An arginine on a strand of the target, a sulfurtransferase TusD homolog from Paraphotobacterium marinum, places a positive charge beside a largely hydrophobic helical surface. The binder is a 68-residue miniprotein.

Target sequence: MLIVKYLLIINKASYNSQRIISSLLFAEALLKKDHIIDKVFFYADATTIANKNIYYSSDETNFLEKWVKLSKNYKFELHLCHTAASKRGIVESNTDYLDTNFILSGLSVMSESLLMVDRVVQF

Starting binder sequence: QVYYVDEDGKISEDSYRFNANPKILEKAKKYLEKEDSKKSKEILKEVKDILEIYKSVGLTPEQFDKDQ

Predicted structure:
Amino acid sequence: MLIVKYLLIINKASYNSQRIISSLLFAEALLKKDHIIDKVFFYADATTIANKNIYYSSDETNFLEKWVKLSKNYKFELHLCHTAASKRGIVESNTDYLDTNFILSGLSVMSESLLMVDRVVQF
Amino acid sequence: QVYYVDEDGKISEDSYRFNANPKILEKAKKYLEKEDSKKSKEILKEVKDILEIYKSVGLTPEQFDKDQ
């Protein structure tokens, strides 16, 4: 059995898009197969996933909660592109909007992850 | 164009970045099956592995891009 370590990059999705759903299903399948997620990086509009003030009606999936649960259960970090998040009002100083389980990061963190993983998939 | 070079060419420094779109991956699979190199065979294996993950959760190419 070959265990594969993944870096997941998510950058073409808003908080409720099918791309976010597909990325979550993919991540869940990886982990059920005993593969490893090193980190997940959210870029562009996907950084809005970390906005804890997004309203989810009772029949909607709360993707913030789903990603945070996976991150805690399987011990991997959720990273936001600092510049893209900042342009969308997601900053450390505004704790009313940023879920603290997400880390604002620069490109150096992604570059280090790229050296450590077996496979990179971009959504 | 599918496995580590985007259309802009700027992201190609990271030679193993795969587009997650299963329609693109299926096209890449068909292209790579016609290549006869060690590198193309290695990339083909990775493309097949990714496609099998989608199959395991029942996510079809149409569902990947469906608008909400």

A binder loop pairs with the target strand just beyond that arginine, Arg119, while the binder's second helix covers target Phe26 and its third reaches target Arg19. All structures and binding changes described here are computational predictions, not measurements. Each variant is compared with its parent, the best design so far, and its substitutions carry forward only where stated.

## Positions 18 and 64

Alanine in place of Phe18, with arginine in place of Phe64, is predicted to destabilize the complex severely. The parent's rings rest against target Arg119 and against target Arg19, Ser22 and Phe123, respectively. The variant cannot be placed reliably, and either lost ring could be responsible.

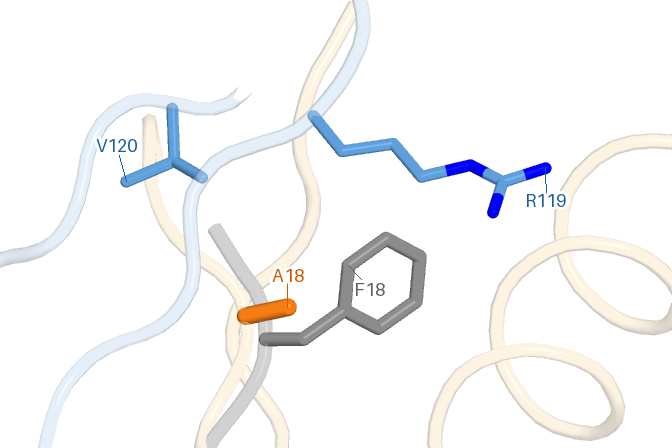
Alanine (orange) in place of Phe18 (gray), with target Arg119 and Val120 (blue). Here and below, any dashes link polar atoms that lie close in one sampled model; the text follows the consensus of the predictions, so the two can differ.

## Positions 49 and 63

With asparagine in place of Asp49 and arginine in place of Gln63, the modelled interface deteriorates. Neutral Asn49 gives up the second helix's salt bridge to target Arg119, whereas Arg63 preserves a backbone hydrogen bond to target Gln18. The lost charge pair seems the likelier cause.

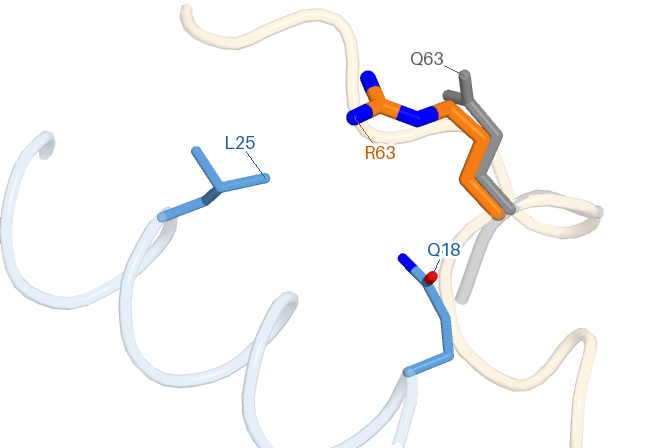
Arginine in place of Gln63, with target Gln18 and Leu25.

## Position 20

Leucine in place of Ala20 is computed to be strongly unfavorable. The loop alanine pairs its backbone with target Gln122 and nestles against target Phe123. No dependable binding mode emerges with leucine, suggesting too little room for its bulk.

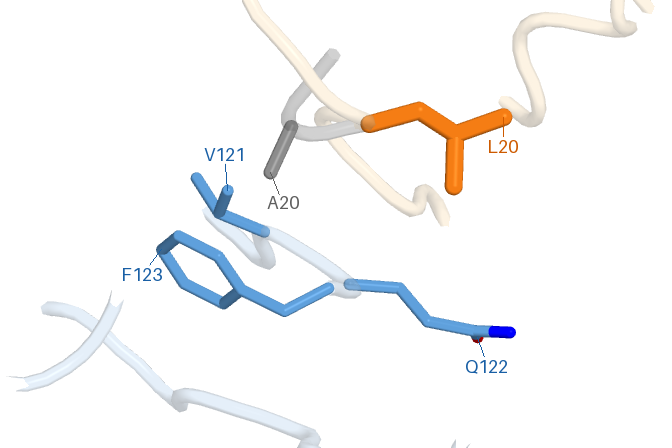
Leucine in place of Ala20, overlaid on the parent's pose, with target Val121, Gln122 and Phe123.

## Positions 59 and 68

Asparagine in place of Leu59, with histidine in place of Gln68, is expected to hurt greatly. Loop residue Leu59 covers target Ser22 and Leu25, while terminal Gln68 only grazes target Ser17. The variant's placement is uncertain, plausibly because a polar amide suits that hydrophobic contact poorly.

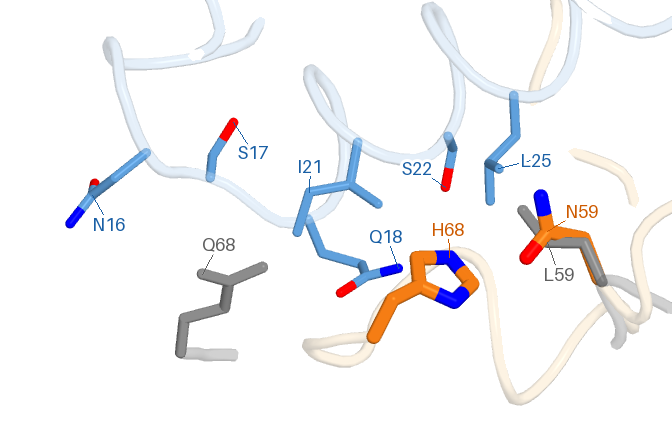
Asparagine in place of Leu59 and histidine in place of Gln68, overlaid on the parent's pose, with target Ser17, Ser22 and Leu25.

## Positions 17 and 66

Methionine in place of Arg17 and arginine in place of Lys66 leave the modelled interface essentially unchanged. Methionine loses a hydrogen bond to target Gln122 but still lies against target Ile9, Val120 and Gln122, so packing may matter more here. Binder position 66 remains peripheral.

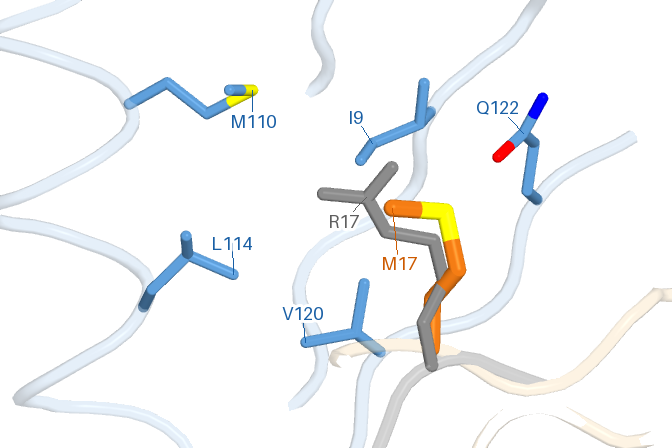
Methionine in place of Arg17, with target Ile9, Val120 and Gln122.

## Position 16

Lysine in place of Tyr16 is predicted to stabilize the complex. Where the loop tyrosine merely brushes target Val120, lysine pairs with it backbone to backbone, and also contacts target Leu114 and Val117, hydrogen bonding to their main chain. Its flexible, amine-tipped side chain probably suits exposed carbonyls. This variant becomes the parent.

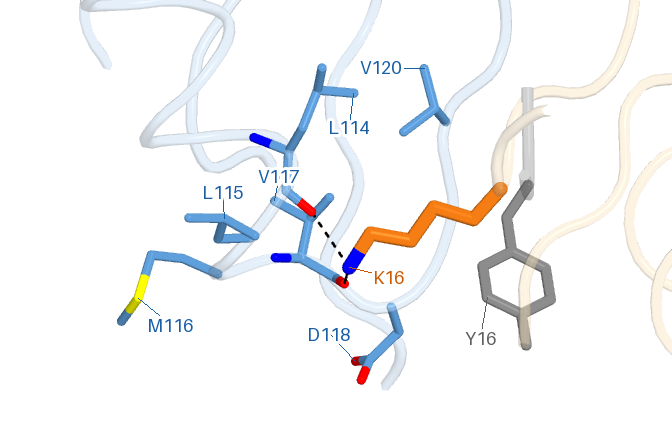
Lysine in place of Tyr16, with target Leu114, Val117 and Val120.

## Positions 53 and 64

With arginine in place of Ile53 and tyrosine in place of Phe64, the modelled interface deteriorates sharply. Binder Ile53 sits among target Phe26, Leu30 and Lys33, an unpromising setting for positive charge, and a hydroxyl might crowd the ring near target Ser22 and Phe123. Without a trustworthy structure for the variant, both explanations remain tentative.

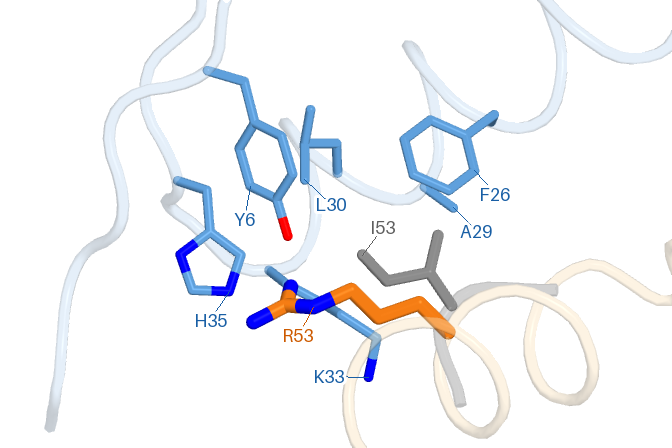
Arginine in place of Ile53, overlaid on the parent's pose, with target Phe26, Leu30 and Lys33.

## Positions 46 and 57

Serine in place of Glu46, with isoleucine in place of Val57, is expected to help. On the second helix, serine trades a salt bridge with target Arg119 for a hydrogen bond, while the larger isoleucine shifts from target Ala29 to Leu25. Better hydrophobic contact may contribute, but neither substitution is isolated. Both carry forward.

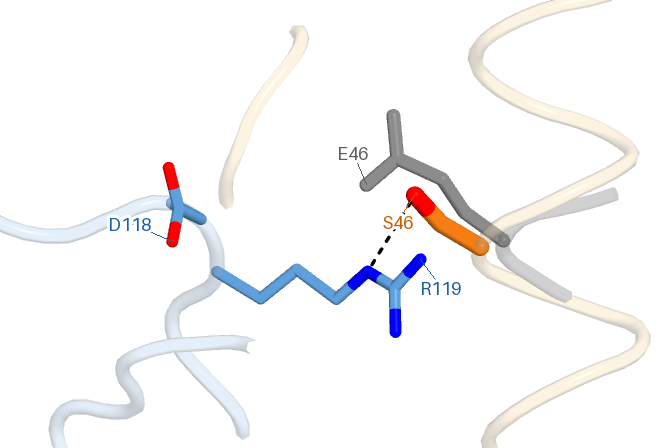
Serine in place of Glu46, with target Asp118 and Arg119.

## Position 59

Phenylalanine in place of Leu59 is computed to be unfavorable. The ring keeps contact with target Ser22 and adds target Leu25, but binder Phe64 loses its backbone hydrogen bond to that serine. The extra bulk may displace the neighboring helix.

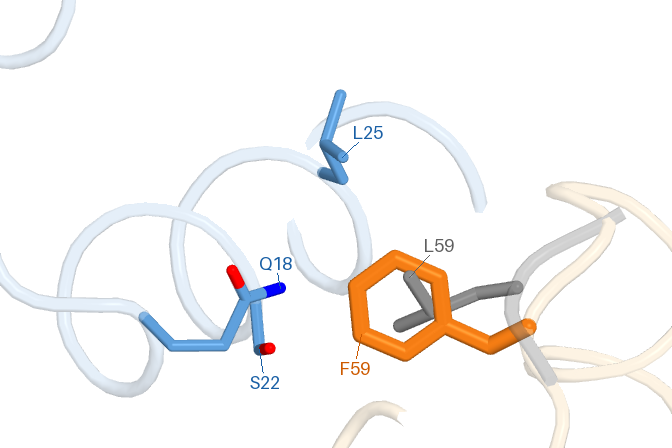
Phenylalanine in place of Leu59, with target Gln18, Ser22 and Leu25.

## Position 17

Histidine in place of Arg17 is predicted to be roughly neutral. Both residues touch target Val120 and hydrogen bond to target Gln122, suggesting that a full positive charge is dispensable here.

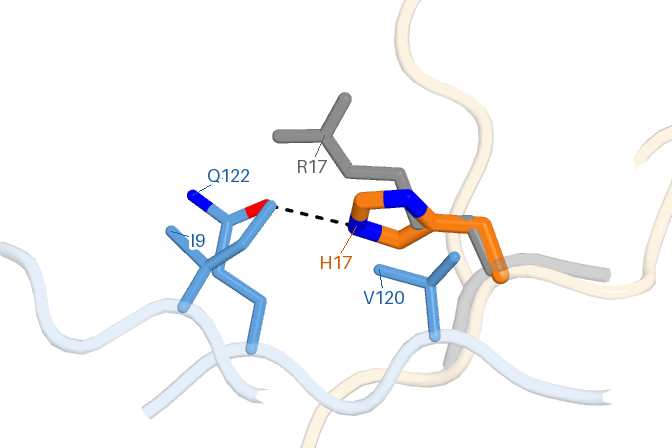
Histidine in place of Arg17, with target Ile9, Val120 and Gln122.

## Positions 20 and 66

Glycine in place of Ala20, with proline in place of Lys66, is expected to hurt. Glycine preserves backbone pairing with target Gln122 but lacks the methyl that meets target Phe123. Proline exchanges contact with target Gln18 for a backbone hydrogen bond to target Arg19, while binder Leu59 and Phe64 lose contacts. Either change in loop flexibility could contribute.

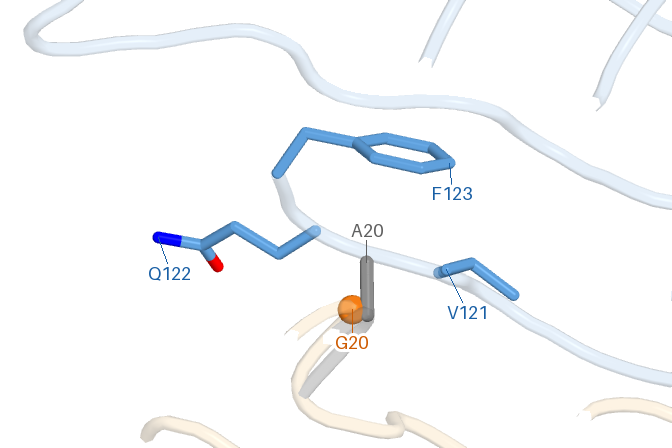
Glycine in place of Ala20, with target Val121, Gln122 and Phe123.

## Positions 2 and 54

With histidine in place of Val2 and methionine in place of Tyr54, the modelled interface improves. Neither residue at binder position 2 engages the target steadily, and methionine, like tyrosine, lies against target Phe26. Binder Tyr3 and Arg17 gain contacts with target Gln122 and Ile9, respectively, but others disappear, including the backbone pairing of binder Lys16. The contacts offer no clear explanation. Both substitutions are kept.

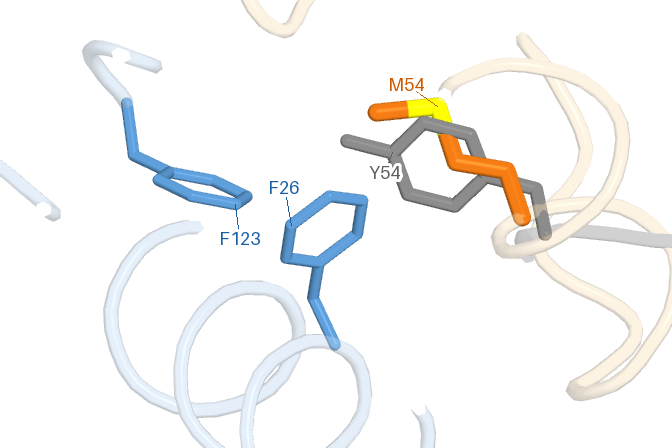
Methionine in place of Tyr54, with target Phe26 and Phe123.

## Position 18

Arginine in place of Phe18 is predicted to destabilize the complex greatly. Backbone bonds to target Val120 and Gln122 survive, but binder Tyr3 and Arg17 lose their new contacts, and binder Ser46 its hydrogen bond to target Arg119. The ring may brace the loop, and a second arginine may repel the target's.

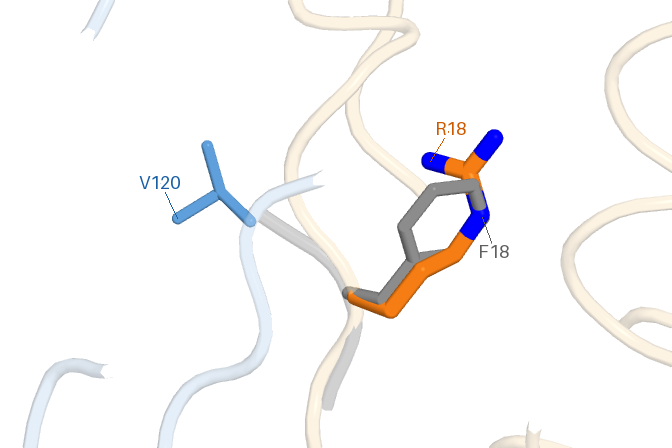
Arginine in place of Phe18, with target Val120.

## Positions 17 and 67

Tyrosine in place of Arg17, with proline in place of Asp67, is computed to be unfavorable. Tyrosine retains target Val120 and Gln122 but misses Ile9. Proline abandons the aspartate's contacts with target Ser17 and Gln18 and its hydrogen bonds to the backbone of target Gln18 and Arg19. Given the earlier tolerance at binder position 17, proline is the likelier cause.

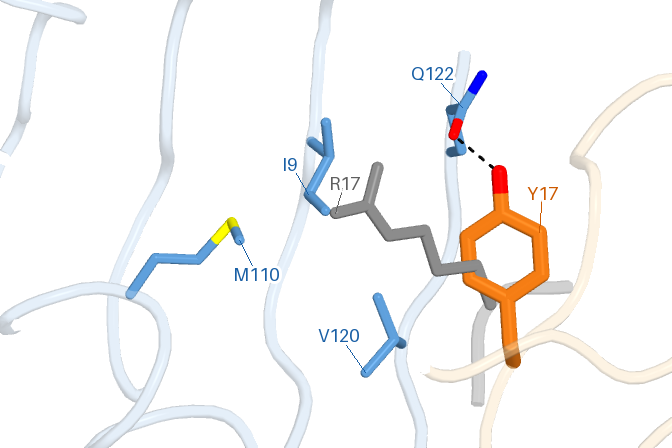
Tyrosine in place of Arg17, with target Ile9, Val120 and Gln122.

## Positions 3 and 63

Phenylalanine in place of Tyr3 and asparagine in place of Gln63 are together expected to hurt. Phenylalanine fails to sustain the tyrosine's contact with target Gln122, while either amide only skims target Gln18. The hydroxyl may help position the ring.

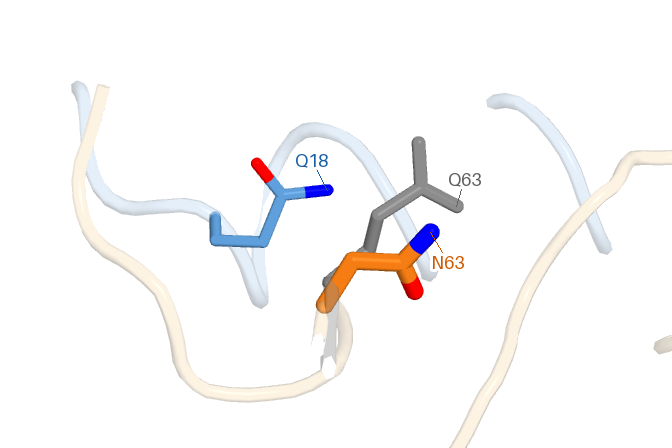
Asparagine in place of Gln63, with target Gln18.

## Positions 3 and 49

With glutamine in place of Tyr3 and glutamate in place of Asp49, the modelled interface deteriorates. Binder position 3 again loses target Gln122. The longer acid keeps the salt bridge to target Arg119, although binder Ile53 leaves target Leu30. Either substitution could account for the decline.

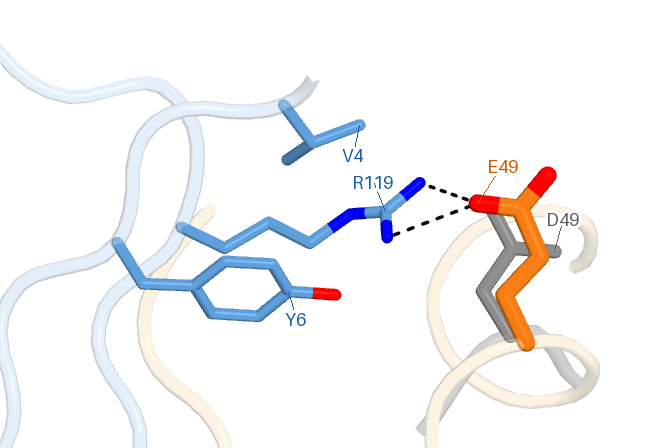
Glutamate in place of Asp49, with target Val4, Tyr6 and Arg119.

## What the predictions favor

The best design carries His2, Lys16, Ser46, Met54 and Ile57, and its confidently modelled interface is computed to be far more favorable than the starting one.

Final binder sequence: QHYYVDEDGKISEDSKRFNANPKILEKAKKYLEKEDSKKSKEILKSVKDILEIMKSIGLTPEQFDKDQ

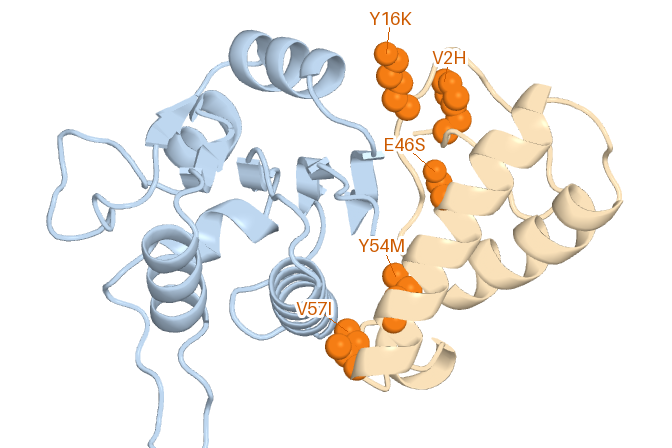
The final complex, with the target pale blue, the binder pale orange and the substituted side chains as orange spheres.

The predictions favor a binder loop paired with target Val120 and Gln122, bearing phenylalanine at position 18 and a compact alanine at 20. Lysine is preferred to tyrosine at 16, the only gain isolated to one substitution, while 17 tolerates methionine or histidine. Around target Leu25, Phe26 and Leu30, they favor the binder's hydrophobic Ile50, Ile53, Met54 and Ile57, with leucine at 59 beside target Ser22.

Paired substitutions give less direct support to binder Asp49 and Ser46 facing target Arg119, binder Phe64 and Asp67 near target Arg19, and binder Tyr3 against target Gln122. The predictions most clearly disfavor arginine at binder position 18 and added bulk at 20 or 59, and more tentatively charge at 53 or 64, a polar residue at 59 and proline at 67.